Q: What is the target, and where does the binder sit on it?

A: The target is a DUF1934 domain-containing protein from Planococcaceae. The site is formed mostly by strands, with hydrophobic side chains bordered by polar and charged ones. Every structure and outcome here is computed, and none comes from measurement.

Q: The target sequence is MQKTVEIKLTTTIRQPDMEEQVMVLESRGTLTEKNQLRYLQYAEQQDDLEIRTTVKLQENEAVIMRSGGLQMRLPFLLHKEQTGNLTNEQGSFMLTTKAHELSVSDTRFMVRYDLSLGSDPVGEYEMEIQFMEVK

The starting binder, a 78-residue miniprotein, is SEIEEYVYLMLMLLLMHPVRIKEGSVFPFNIRRQGRKIRADIFKKGNILIFIIRDDDGNRYIAEYDRKTKEMKIEKLN

Folding the sequences together gives this model.
């Protein structure tokens, strides 16, 4: 089953000794349910790039995949370290996530996690997606 | 160069999530790599991203990355 949804995405980035950065994006996307899995898909325009995102949602785990100017796979498992990657024409980088909070409902996804580039910490990230059916 | 690598890493990290740098705004961002900490203030001017960079040794750089041509210019300020 596939539905059109309005999406509000809030990203919070926290780094030591710095003010947190909060970014909000509103978009329209698609929620697909198949075999008890939910896939949230949306596109965004960053200047002259179209970036497409797919989020696979399950209980206590999720995967974010992005394409358009980059290729990204970022997996999350609650309380467990996961390995992802970020690739463009110049190279590939291994990323590490450790999710401290992950929640999924009929209309909301949230994950709060530590991000590292290899063994080098980047910061604490929080990503919240609200998705509401149109009509 | 080493600074060029840091700029490319920051660019990739900014694209991981829908982070939008608005014209007229400053986006501060730090990275740490192999025991070094690099601080940047990131500005957008049309297709150009401007990085004002400071390392732990007191060196300062300005980097300009053209998102359309994918060309980068770096100048040490001190």
């Amino acid at each position: 089953m596939q539905k059109t949804v309005e999406i509000k995405l809030t990203t919070t980035i926290r780094q030591p000794d710095m003010e947190e950065q909060v970014m909000v994006l509103e978009s329209r996307g698609t929620l697909t349910e198949k075999n008890q899995l939910r896939y949230l898909q949306y596109a965004e325009q960053q200047d002259d790039l179209e970036i497409r995102t797919t989020v696979k949602l399950q209980e206590n785990e999720a995967v974010i995949m992005r394409s358009g100017g980059l290729q990204m796979r970022l997996p999350f498992l609650l309380h467990k370290e996961q390995t992802g990657n970020l690739t463009n024409e110049q190279g590939s980088f291994m990323l590490t996530t450790k999710a401290h909070e992950l929640s999924v409902s009929d209309t909301r996804f949230m994950v709060r996690y530590d991000l590292s580039l290899g063994s080098d910490p980047v910061g604490e990230y929080e990503m919240e997606i609200q998705f509401m059916e149109v009509k | 160069s080493e600074i060029e690598e840091y700029v490319y890493l920051m660019l990739m990290l900014l694209l991981m999530h829908p982070v939008r740098i608005k014209e007229g705004s400053v986006f501060p961002f730090n990275i740490r790599r192999q025991g070094r900490k690099i601080r940047a203030d990131i500005f957008k001017k049309g297709n150009i991203l401007i990085f004002i960079i400071r390392d732990d040794d007191g060196n300062r750089y300005i980097a300009e990355y053209d998102r359309k041509t994918k060309e980068m210019k770096i100048e040490k300020l001190n």

How does it meet the site?

A: Its first helix lies against the target's hydrophobic residues, with the following loop and first strand extending the interface. Each trial is compared with the parent sequence, the best design up to that point.

Q: What does R32S+K44V do, in the binder's first and second strands?

A: Predicted binding is about unchanged. Position 32 only grazes target D120 with either residue, while valine at 44 gives up a salt bridge to target D47. That bridge appears dispensable.

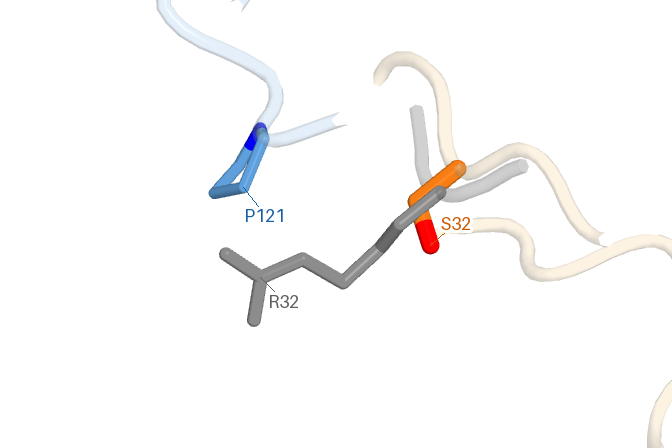
R32S near target P121, with the old side chain gray, the new one orange and target residues blue. These views use one predicted model apiece and draw its polar contacts as dashes; the discussion ignores those that don't recur across predictions.

Q: And N30R, in the first strand?

A: The calculation has no real preference. Arginine keeps the hydrogen bond to target Q15 and the packing on M18, and adds contact with P16. The bond uses the binder's backbone, which may explain the tolerance.

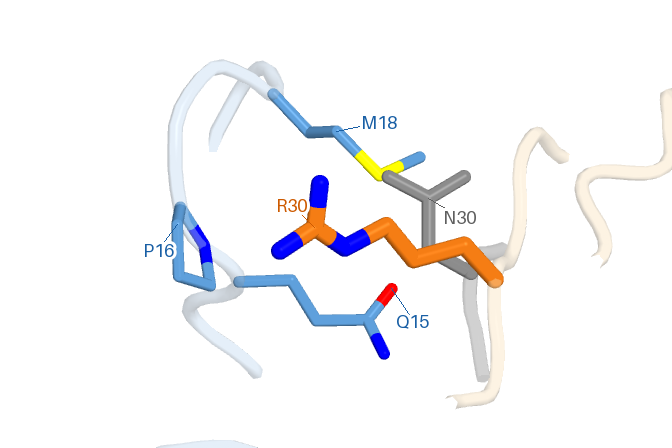
N30R with target Q15, P16 and M18.

Q: How does Y8L fare in the first helix?

A: It is expected to bind about as well. Tyrosine rests on target Q90, which the shorter leucine hardly reaches, and binder L13 loses contact with target V122. Neither loss registers appreciably.

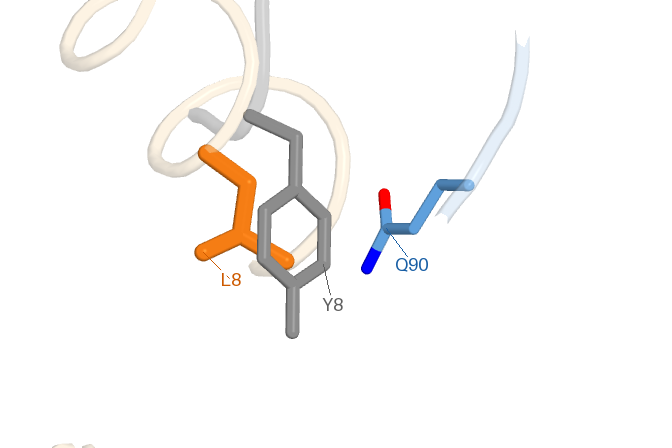
Y8L beside target Q90.

Q: What about M12Q+F29M, in the helix and first strand?

A: The pair is predicted to bind far worse. Binder M12 packs against target L86, N88 and F93; glutamine retains L86 and F93 but sets a polar amide against them. Methionine at 29 largely loses the ring's contact with target Q15. Either replacement could be responsible.

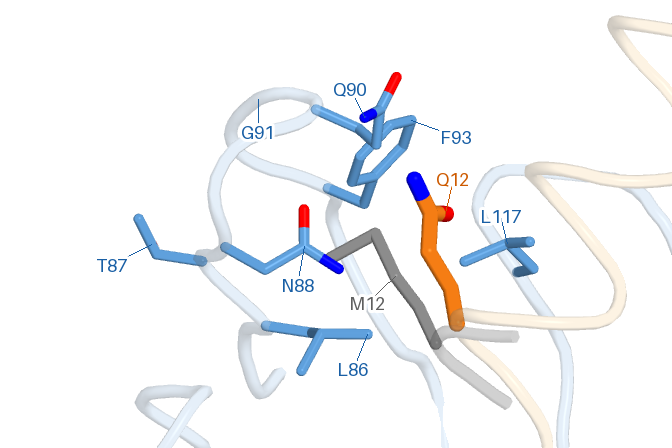
M12Q among target residues including L86, N88 and F93.

Q: What happens with K44L?

A: Binding is predicted to stay about level. Leucine makes no lasting target contact, so the bridge to target D47 disappears again. Exposed salt bridges often contribute little, and binder R67 also pairs with D47 in the parent sequence.

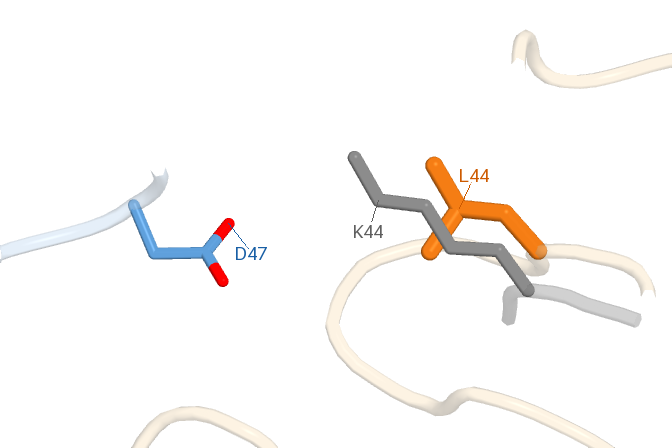
K44L near target D47.

Q: And L13I+P28G, in the helix and first strand?

A: This is expected to be a much weaker binder. Isoleucine still touches target V122. Glycine trades proline's packing on target M18 and Q21 for a backbone hydrogen bond to Q21, and several other contacts shift. Added flexibility may be costly, though isoleucine's branching could also disturb the helix.

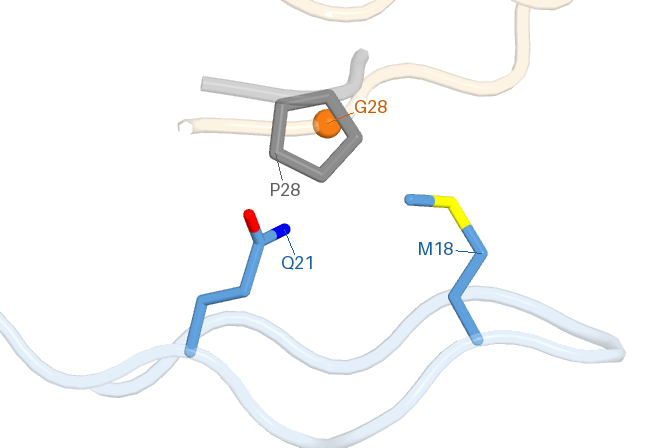
P28G with target M18 and Q21.

Q: What comes of L9P+M16Y, both in the helix?

A: The prediction hardly moves, although the contacts do. Binder M16 lies among target M72, L86, L95 and L115; tyrosine instead lies against I51, R66 and L70, hydrogen bonding to the backbone from G68 to L70. Proline at 9 keeps target F93 but loses L117, and binder M12 loses its packing. The new contacts may offset these losses.

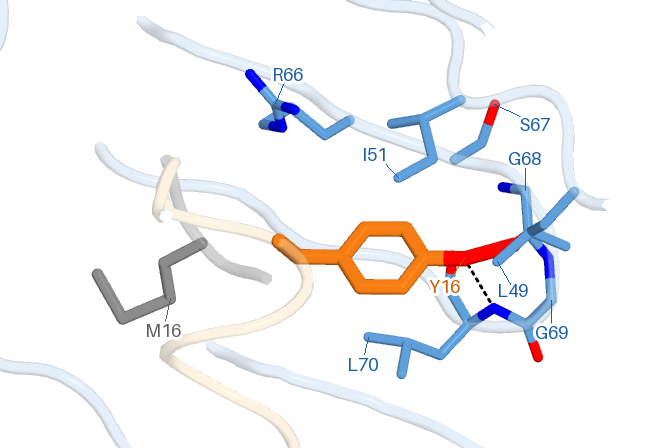
M16Y with target residues including I51, R66, G68 and L70.

Q: How about R36I, in the second strand?

A: It is neither favored nor disfavored to any clear degree. Both side chains lack steady contact with the target, consistent with a position outside the interface.

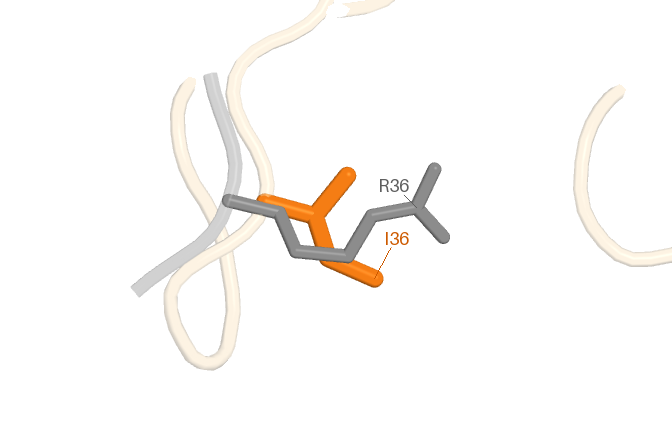
R36I, with no target residue close enough to draw.

Q: What does F27S do in the first strand?

A: It is predicted to impair binding. Phenylalanine covers target Q21 and M23, whereas serine only brushes Q21. Binder P28 also exchanges its packing on Q21 for a backbone hydrogen bond. As this replacement comes alone, the loss points to the ring's broad nonpolar surface.

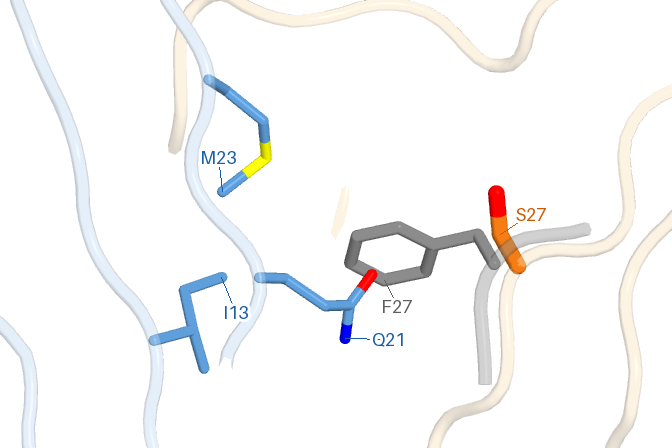
F27S with target I13, Q21 and M23.

Q: And F27Y+P28R?

A: The calculation disfavors it. Tyrosine keeps target M23 but loses Q21. Arginine keeps target M18 and, like glycine earlier, makes a backbone hydrogen bond to Q21, while binder F29 comes away from target Q15. The strand seems to sit differently, whether from the added hydroxyl or the missing proline.

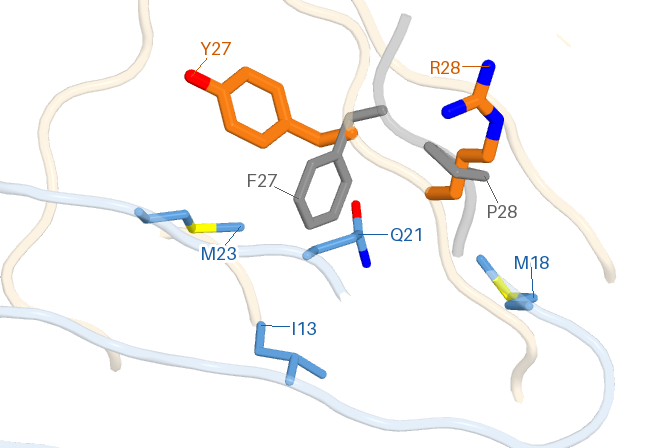
F27Y+P28R with target I13, M18, Q21 and M23.

Q: What about P18D+R32I, in the loop after the helix and the first strand?

A: The pair is predicted to boost binding and becomes the parent sequence. Proline packs on target L9 and L25; aspartate instead forms a salt bridge with target R66, despite the like charge of target E44 nearby. Position 32 still only skims target D120 and P121, and the helix sheds a few contacts. The bridge is a plausible source of the gain, but neither replacement is tested alone.

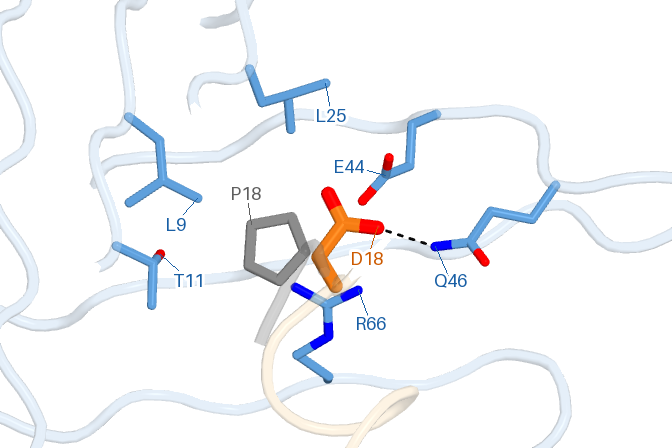
P18D with target residues including L9, L25, E44 and R66.

Q: How does F27L+F29E compare with that design?

A: It is predicted to bind much worse. The two rings rest on target Q21 and Q15, which leucine and glutamate scarcely touch. Binder R33 also loses its bridge to target D120. Flat aromatic faces probably cover these glutamines better.

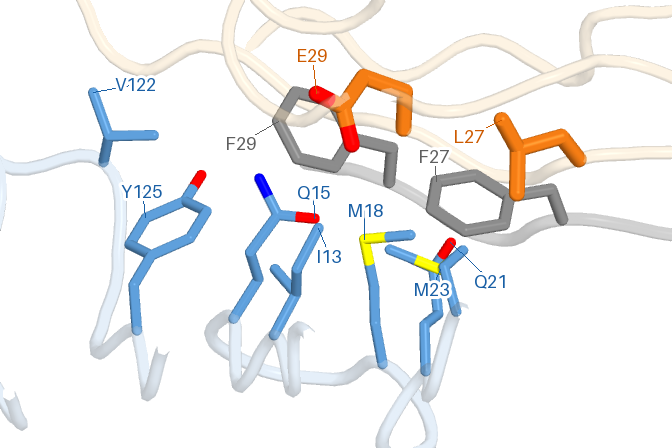
F27L+F29E with target residues including Q15, M18 and Q21.

Q: And L9I, in the helix?

A: This is expected to be a stronger binder, and it is carried forward with P18D+R32I. Isoleucine packs on target L117 just as leucine does, and binder M12 now reaches L117 too. The different branching may let the helix settle more snugly there.

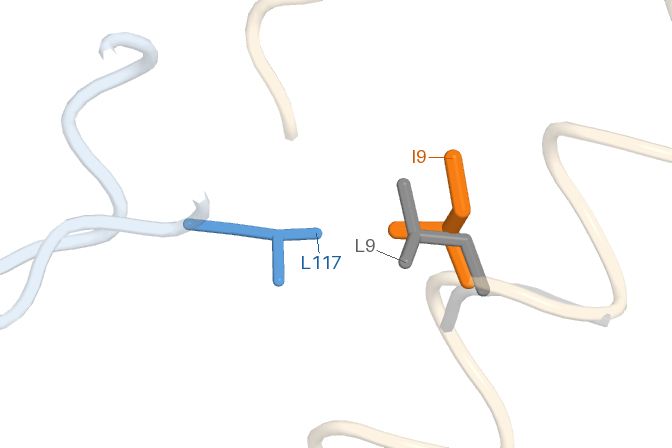
L9I against target L117.

Q: What follows from L13F+R33K, in the helix and first strand?

A: It is predicted to diminish binding sharply. Position 13 leaves target V122 for target I13 and Y125, and lysine fails to keep arginine's bridge to target D120. Binder D18 loses its bridge to target R66 as well. The bulky ring may displace the binder, although the lysine could share the blame.

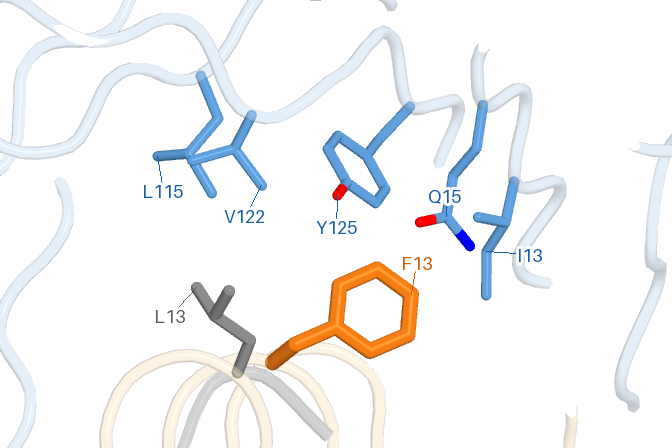
L13F with target residues including I13, V122 and Y125.

Q: What about V19L+R20K, in the loop?

A: It is predicted to bind worse. Leucine adds target T11 and I13 to valine's contact with M23. Lysine keeps the bridge to target E44 but lacks arginine's hydrogen bond to the Q45 backbone, and binder M12 loses target F93 and L117. These losses apparently outweigh the extra packing.

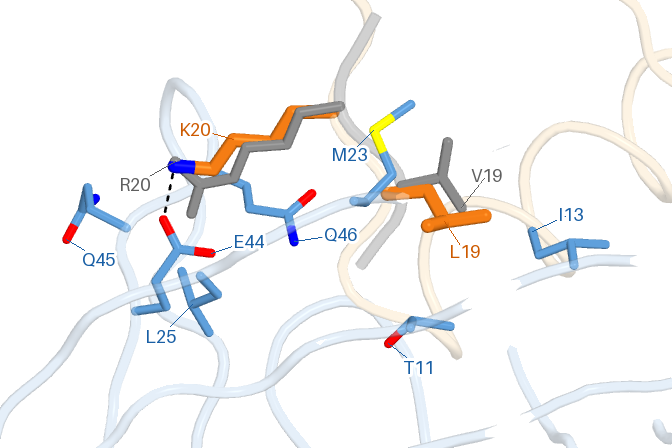
V19L+R20K with target residues including I13, M23, E44 and Q45.

Q: And V19I+F27Q?

A: The calculation strongly disfavors it. Isoleucine keeps target M23 and adds target I13. Glutamine replaces the ring's packing on target Q21 with a hydrogen bond, and binder P28 stops packing there. This fits the earlier losses at 27, though a larger residue at 19 may also contribute.

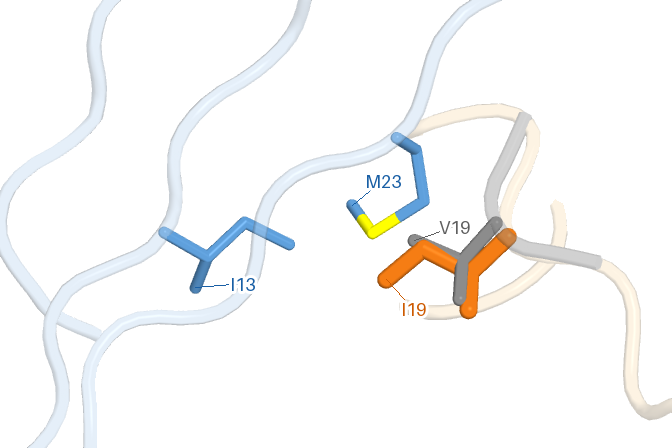
V19I with target I13 and M23.

Q: What does L15P+I32L do, in the helix and first strand?

A: It is predicted to impair binding severely. Proline still touches target L70 and makes a backbone hydrogen bond to R66, while leucine packs on target P121. Nearby, binder M12 loses target L117, M16 loses target L86, and R20 loses the target's Q45 backbone. Proline may distort the helix here, though the pairing leaves that unproven.

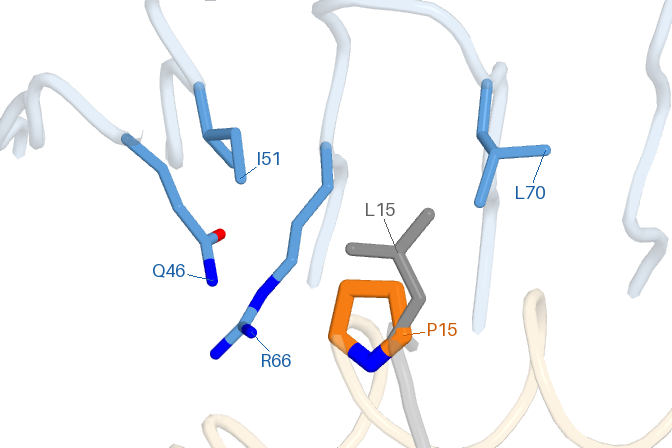
L15P with target Q46, I51, R66 and L70.

Q: Which design is best overall?

A: The one carrying L9I+P18D+R32I, which is predicted to bind better than the start and has a confidently modelled interface. Its sequence is SEIEEYVYIMLMLLLMHDVRIKEGSVFPFNIIRQGRKIRADIFKKGNILIFIIRDDDGNRYIAEYDRKTKEMKIEKLN

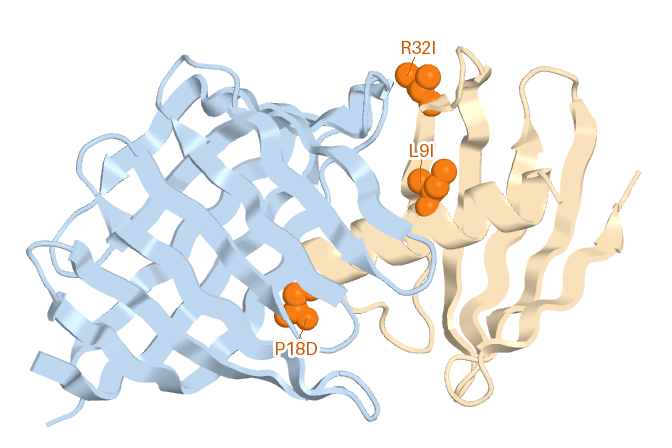
The final complex, with the target pale blue, the binder pale orange and side chains that differ from the start as orange spheres.

Q: What does this target want from a binder?

A: The predictions favor a hydrophobic helix face: binder I9 on target L117, M12 on L86, F93 and L117, L13 on V122, L15 on L70, and M16 among M72, L74, L86, L95 and L115. At the helix end, binder H17 hydrogen bonds to target Y113, though no trial varies it.

In the loop, the favored design has aspartate at 18 for target R66, a compact valine at 19 on M23, and arginine at 20 for E44 and the Q45 backbone. Along the strand, it keeps phenylalanines at 27 and 29 against target Q21 and Q15, proline between them, and arginine at 33 for D120. Binder positions 8, 30, 36 and 44 tolerate the replacements tried.

The clearest thing to avoid is losing phenylalanine at 27, since every design without it is predicted to bind worse. The calculation also disfavors designs with glutamine at 12, isoleucine or phenylalanine at 13, proline at 15, larger residues at 19, lysine at 20 or 33, or replacements at 28 or 29. Those warnings are less certain, because each comes from a pair of replacements.